Q: How does a binder grip a surface that mixes aromatic rings, charged helices and loop backbone? The target is Lactobacillus flavodoxin: MGFLAAASLFIFGKQPTQVQAAKKSSSSLIIYFSKTGNTARAARQIQKETGGKLLRITPKKAYPNDYDATTRVAQNQIRRNIHPAIKTKLPSIKKYRHIYIGYPTWWGQPPMIIHTLFDRYNFKGKTITPFTTSAESPMSSSMPVMRRLAKKDKAKLTKGYRYTSNSGLHNFLVSIGAVKRSKKAKSSKAQAKTKLQLLM

The starting nanobody, numbered sequentially rather than by an antibody scheme, is: QVQLQESGGGLVQAGGSLRLSCAASGRTSSIGTVAWFRQTPGKEREFVAAIYWSDGVALYADSVKGRLTISRGNAKNTVSLQMNVLKPDDTAVYYCAAADKPSPDRYDYWGQGTQVTVSS

Predicted complex (target, then binder):
């Protein structure tokens, strides 16, 4: 009885122990598809912040090099509900609790290879964080599909992030509890009040 | 340069229908894709539907499948969005967008938008 209560008081060393472990843990997996490299850059930045392991997936039949031709192949896959085969050898995900899934937003949704990813893996009990790159579409455009896929596997889905900057990515990762806020950012914010006083 | 003009917005009862139109003018021969986006106050602009200019092949967001239909219009250089079985959640400003070359998410030209309001 009191043993349980006493155990909860300072076991945590509170914030520092758990946040630092999560920050440097390889317990997260970063799965992504990237055609032009933009999503790969986002994935590498997540790895830099989280220590997660990268897993790039590629289709067995490559998309054309020509961008216009690629858009037509992608459209046909969506229209016909084609789940393109994954070329990549998919490792076990048993040891990962937190899985990032990254993709470019195509036609307002994830590319159909993401559906194949959910065909090949069972994400039950995992926490999934989507991230995307896109010229126009916000994260919200592809989230309905991601919610449906996660729900089918009984996986938990966090809010996602559209990669636009490294500082924005950092703030997002803090907001979902994946990393601790940077000390330099905390220092700058703590001094903002003093600067305002001087400007007045 | 391409200019886009939306029309056909308005107030409609839930369960009703509305037809939006997007007219393109200027250097329209280079248009590859046309899309509709929509935005509610306080939310991000979201994809609704897109169509290839050359062959009329269309794609839709999951949230609108079966209710909204994008098509090339009867008049040259127009695209229509037929909106059926409208719900209050369809209330938004609807924007027409066009890309010079087919693109799955890049659009070079945007209209000013037309308001659709679906009352319960």

A: It has to cover the rings while replacing the water around any polar groups it buries. All structures and outcomes here are computed, not measured. Each mutant is built on and compared with the best design so far, the reference.

Q: In CDR2, S54 hydrogen-bonds to target R72, and in CDR3, K101 grazes target D68. Does S54->N/K101->R weaken or strengthen binding?

A: It strengthens predicted binding and becomes the reference. N54 has no lasting contact and R101 still only grazes D68, so the contacts don't explain the gain.

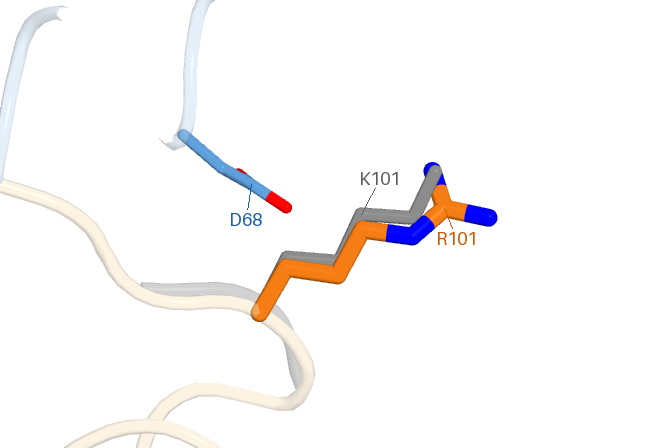
K101->R beside target D68, with the old side chain gray, the new one orange and target residues blue. The close-ups each come from a single predicted structure, whose polar contacts are dashed; the discussion ignores those that don't recur across predictions.

Q: CDR2's Y52 hydrogen-bonds to target T71 and R72 and lies against Q75 and W107. CDR3's R106 brushes target A135 and E136. What is the expected affinity change for Y52->K/R106->G?

A: A large decrease, with no reliable bound structure. Lysine may be repelled by target R72, and glycine may loosen CDR3.

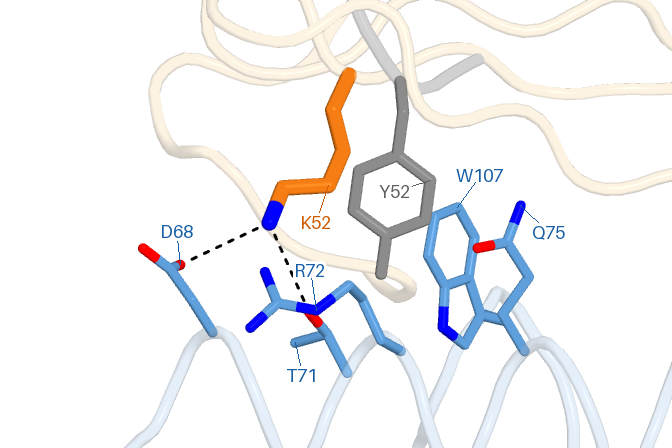
Y52->K with target T71, R72, Q75 and W107.

Q: CDR1's T33 rests on target W107, while CDR3's D105 hydrogen-bonds to the backbone of target A135, E136 and S137. Does T33->V/D105->V sacrifice binding strength?

A: Yes, predicted strength falls sharply, and no convincing complex forms. Valine's side chain cannot hydrogen-bond to that loop, a likely cause, though neither mutation is isolated.

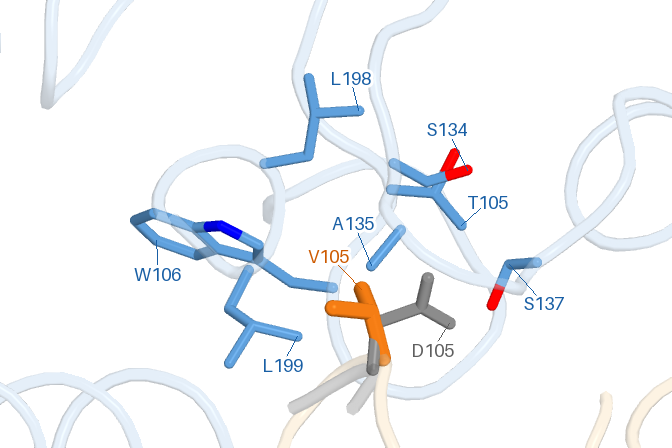
D105->V with target S134, A135 and S137.

Q: CDR2's L59 contacts target Q75 and W107, and CDR3's P104 nestles among target Y67, T71, W106 and W107. Does L59->T/P104->E weaken or strengthen binding?

A: It greatly weakens modelled binding, leaving the placement uncertain. Burying a carboxylate among aromatic rings is probably costly, and threonine offers less nonpolar surface than leucine.

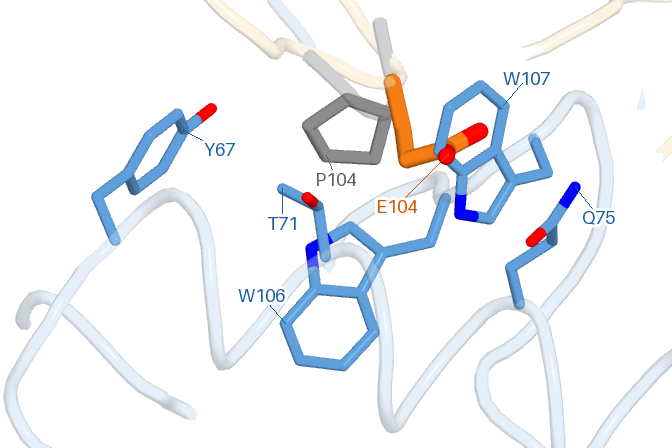
P104->E, overlaid on the earlier design's pose, with target Y67, T71, W106 and W107.

Q: CDR3's S103 skims target Y67, T71 and W107, while D105 holds the target's A135–S137 loop. What is expected of S103->T/D105->G?

A: A large drop in predicted affinity, without a dependable pose. Glycine removes the carboxylate, which again suggests that the loop needs it, although T103 may contribute.

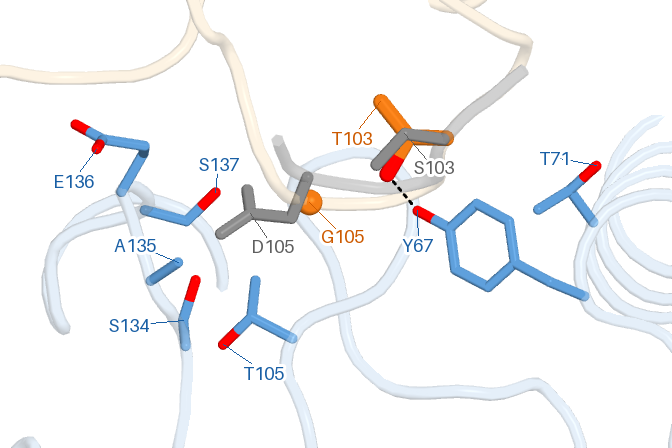
S103->T/D105->G with target Y67, T71, A135, E136 and S137.

Q: Does Y52->L sacrifice strength, given the tyrosine's hydrogen bonds to target T71 and R72?

A: No, computed strength is roughly preserved, and the reference stays. L52 loses those bonds but still meets target Q75 and W107. New contacts may compensate: the binder's F47 and P102 backbones bond to target S141 and T71 respectively, and its V57 reaches Q75.

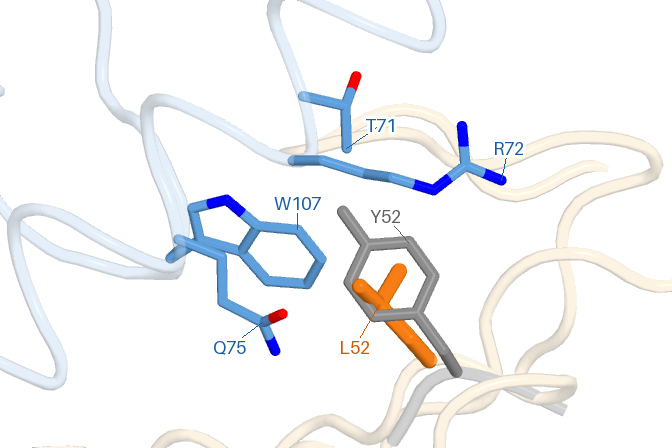
Y52->L with target T71, R72, Q75 and W107.

Q: P104 sits among the target's rings and shares a backbone hydrogen bond with target W107. Does P104->F weaken or strengthen binding?

A: It strengthens binding in the prediction and is carried forward. F104 keeps proline's packing partners, adds target T70 and A74, and moves its backbone bond to Y67. The larger ring probably fills this hydrophobic pocket better.

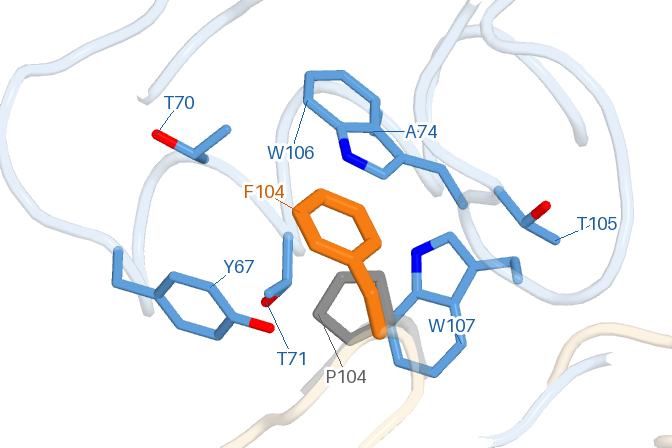
P104->F with target Y67, T70, T71, A74, W106 and W107.

Q: What is the expected affinity change when D105->T alone replaces the aspartate bonded to the target's A135–S137 loop?

A: A large decrease. The threonine bonds to target Y67 instead, and the loop contacts disappear. A hydroxyl apparently cannot replace a carboxylate, which accepts several hydrogen bonds at once.

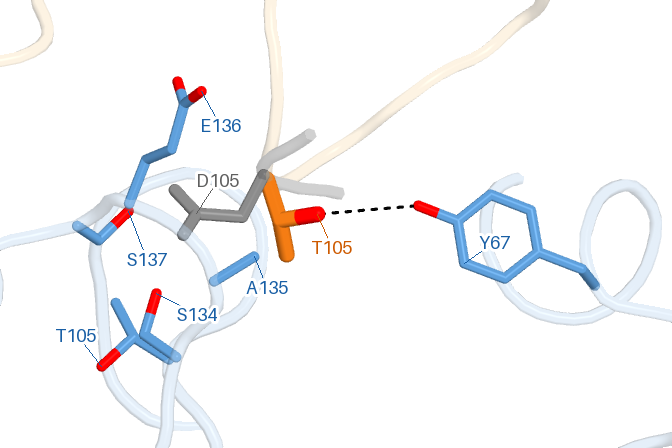
D105->T with target Y67, A135, E136 and S137.

Q: S103 lightly touches the pocket's rim, and the binder's Y107, also in CDR3, grazes target W107 and E136. Does S103->K/Y107->L sacrifice strength?

A: Yes, much predicted strength is lost. K103 leans on target Y67, and L107 just brushes E136. These contacts explain little, though the tyrosine might support CDR3's shape.

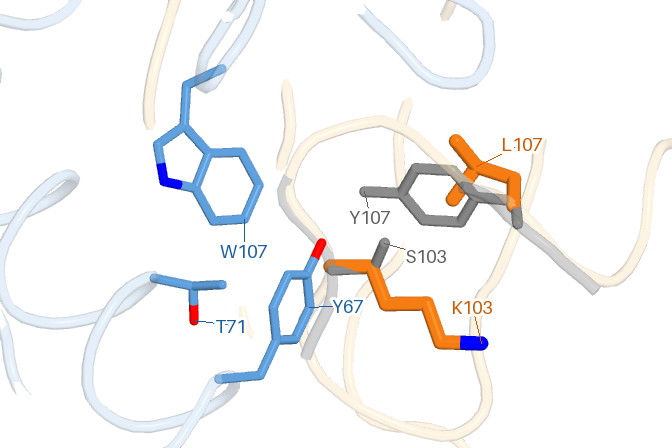
S103->K/Y107->L with target Y67, T71 and W107.

Q: In this reference, R101 lies against target D68 and F104 occupies the pocket. Does R101->S/F104->R weaken or strengthen binding?

A: It weakens computed binding severely. S101 hardly reaches D68, and R104 stays in the pocket but misses target T70 and A74. Burying a charge may account for part of the loss.

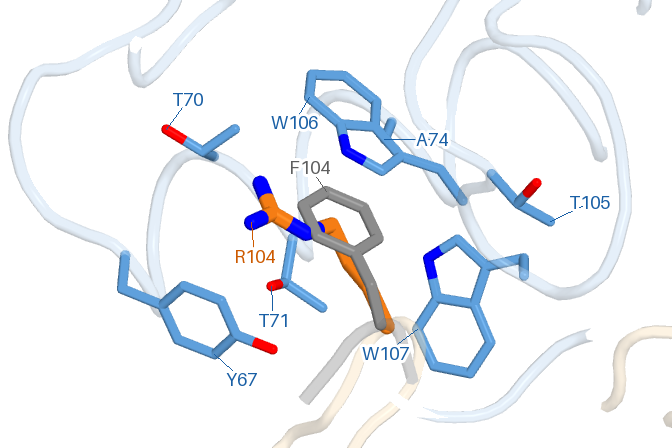
F104->R with target Y67, T70, A74, W106 and W107.

Q: CDR2's A50 touches target W107, and CDR3's P102 touches target D68. How is affinity expected to change with A50->I/P102->R?

A: It falls steeply, and no trustworthy arrangement emerges. Isoleucine may crowd the tryptophan, or losing proline may relax CDR3, outweighing any attraction between arginine and D68.

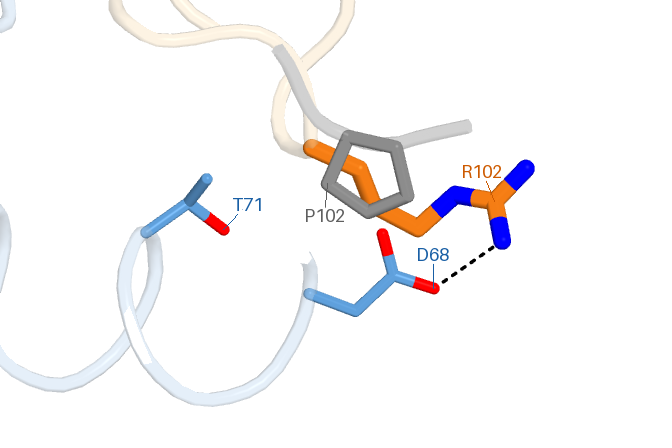
P102->R with target D68 and T71.

Q: L59 sits against target Q75 and W107. Does L59->F sacrifice strength?

A: Yes, modelled strength drops. F59 keeps both partners and adds target I78, so lost contact isn't the explanation. Perhaps the rigid ring fits less comfortably.

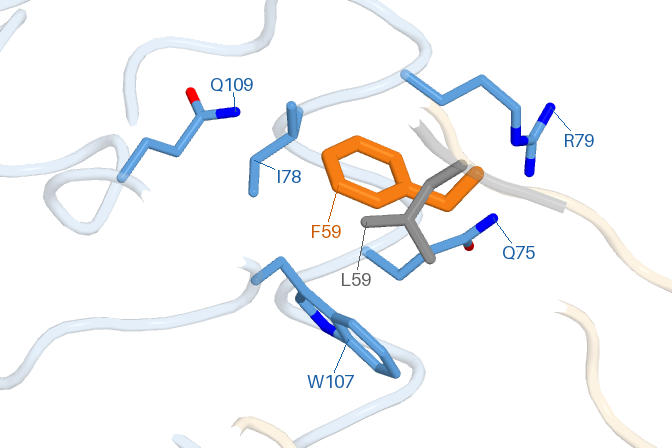
L59->F with target Q75, I78 and W107.

Q: T33 now only grazes target W107. Does T33->H weaken or strengthen binding?

A: It weakens predicted binding. H33 makes fuller contact with W107, but binder Y52 loses its bond to the backbone of target R72. The polar ring may nudge its neighbours out of position.

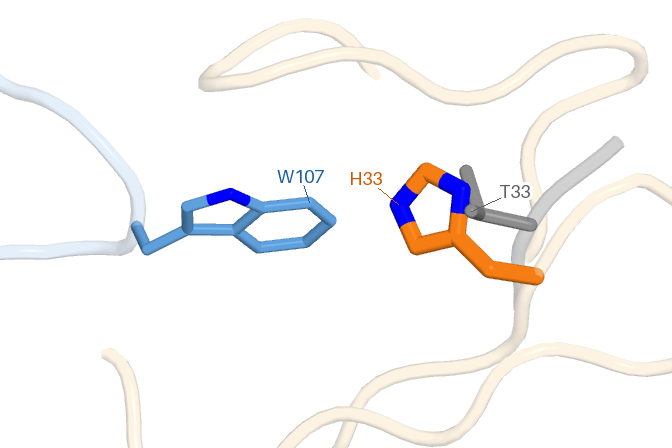
T33->H beside target W107.

Q: Y52 bonds to target T71 and R72, and S103 skims the pocket's rim. What affinity change is expected for Y52->D/S103->V?

A: A large decrease. D52 forms a salt bridge with R72 but gives up tyrosine's other contacts, while V103 remains peripheral. Since leucine is tolerated at 52, nonpolar packing there probably matters more than charge pairing.

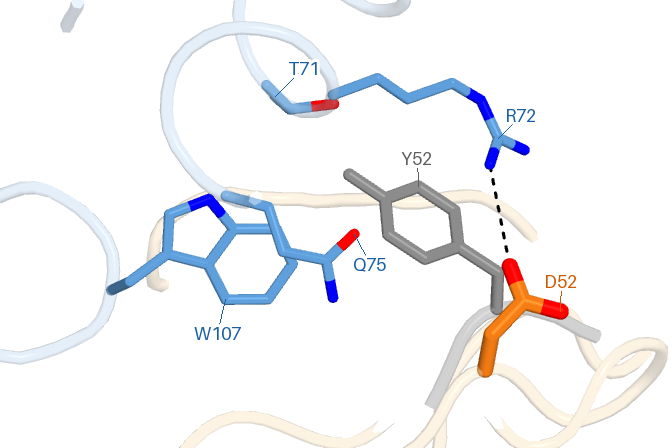
Y52->D with target T71, R72, Q75 and W107.

Q: T33 has only a glancing contact with target W107, as R106 does with target A135 and E136. Does T33->I/R106->Y sacrifice strength?

A: No, predicted strength improves, making this the reference. I33 settles against W107, Y106 reaches target K195 and L199, and binder S103 bonds to target Y67, although binder A50 and Y52 leave W107. Added hydrophobic contact from either mutation could be responsible.

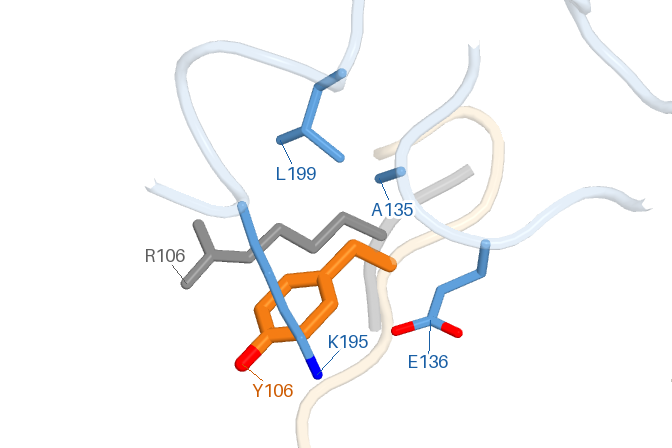
R106->Y with target A135, E136, K195 and L199.

Q: Y52 still bonds to target T71, and F104 spans the pocket. Does Y52->F/F104->I weaken or strengthen binding?

A: It greatly weakens computed binding. F52 lacks the bonding hydroxyl, and I104 packs against only target T71 and W106. Leucine's earlier tolerance at 52 points toward an underfilled pocket, without proving it.

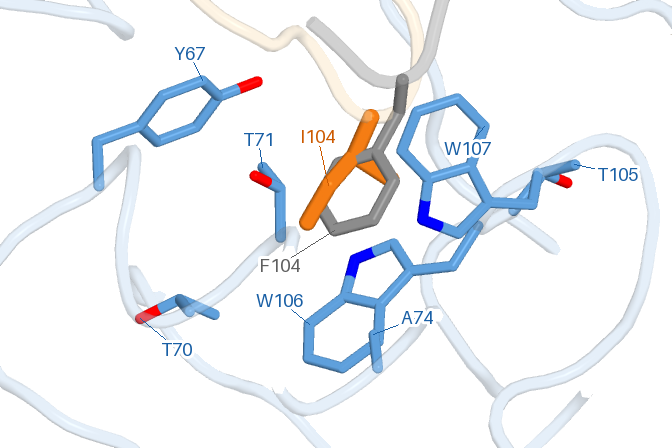
F104->I with target Y67, T70, T71, A74, W106 and W107.

Q: Y52 also rests on target R72 and Q75, and binder Y107 brushes target W107. What is the expected change for Y52->V/Y107->Q?

A: A large fall in predicted affinity, with no credible binding geometry. Valine may be too short to reach the helix, or CDR3 may miss its tyrosine.

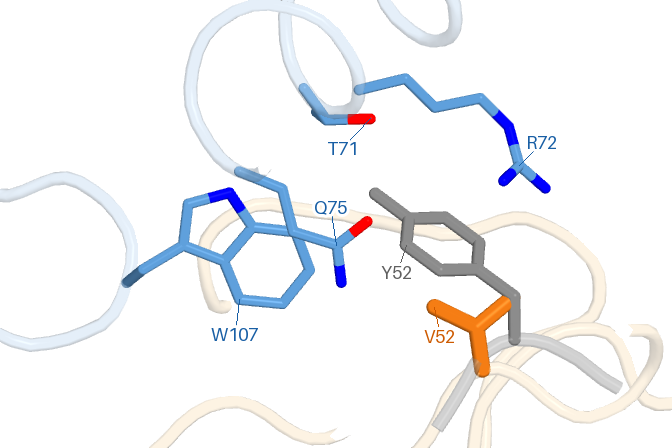
Y52->V with target T71, R72, Q75 and W107.

Q: N54 has no persistent partner on the target. Does N54->W sacrifice strength?

A: Yes, modelled strength drops heavily. W54 meets target Q75, I78 and R79, but the nanobody shifts. In its framework, E44 leaves target P138, and F47 trades target W107 and G108 for S140 and S141. Accommodating the bulky ring probably costs more than it gains.

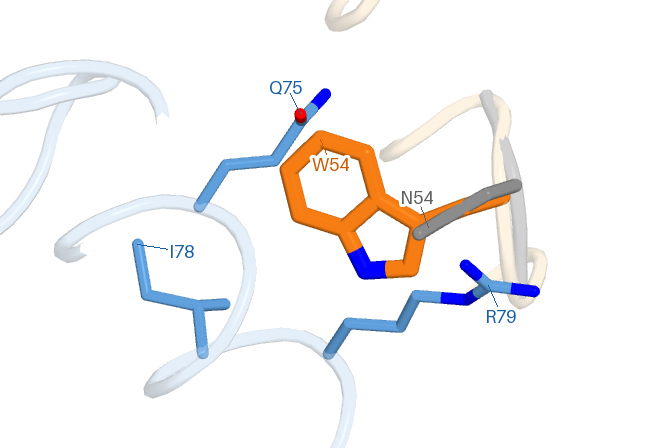
N54->W, with the old binder overlaid on the new pose, beside target Q75, I78 and R79.

Q: Which design is best overall?

A: The one carrying T33->I/S54->N/K101->R/P104->F/R106->Y, predicted to bind far better than the start through a confidently modelled interface: QVQLQESGGGLVQAGGSLRLSCAASGRTSSIGIVAWFRQTPGKEREFVAAIYWNDGVALYADSVKGRLTISRGNAKNTVSLQMNVLKPDDTAVYYCAAADRPSFDYYDYWGQGTQVTVSS

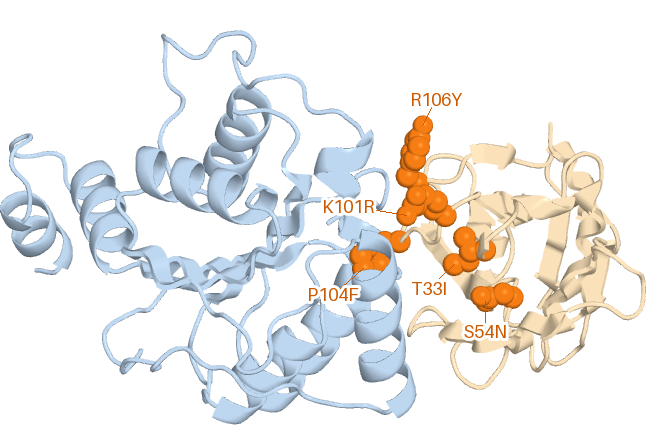
The final complex, with the target pale blue, the binder pale orange and mutated side chains as orange spheres.

Q: What does this target want from a binder?

A: The predictions favor two CDR3 anchors: phenylalanine at 104, in the pocket lined by target Y67, W106 and W107, and aspartate at 105, against the target's A135–S137 loop. Around target W107, they favor the binder's I33, F47 and L59, with tyrosine or leucine at 52 along the neighbouring helix. Binder Y106 extends the interface, though its benefit isn't separated from that of I33. Binder D55 and D62 form salt bridges with target R72 and R148, but no mutant tests them.

The predictions disfavor replacing D105 or placing the tested rings at 33, 54 and 59. Paired mutations also caution against charge at 52 or 104 and against losing binder Y107. An extra contact is no guarantee of better predicted binding, especially when it displaces existing ones.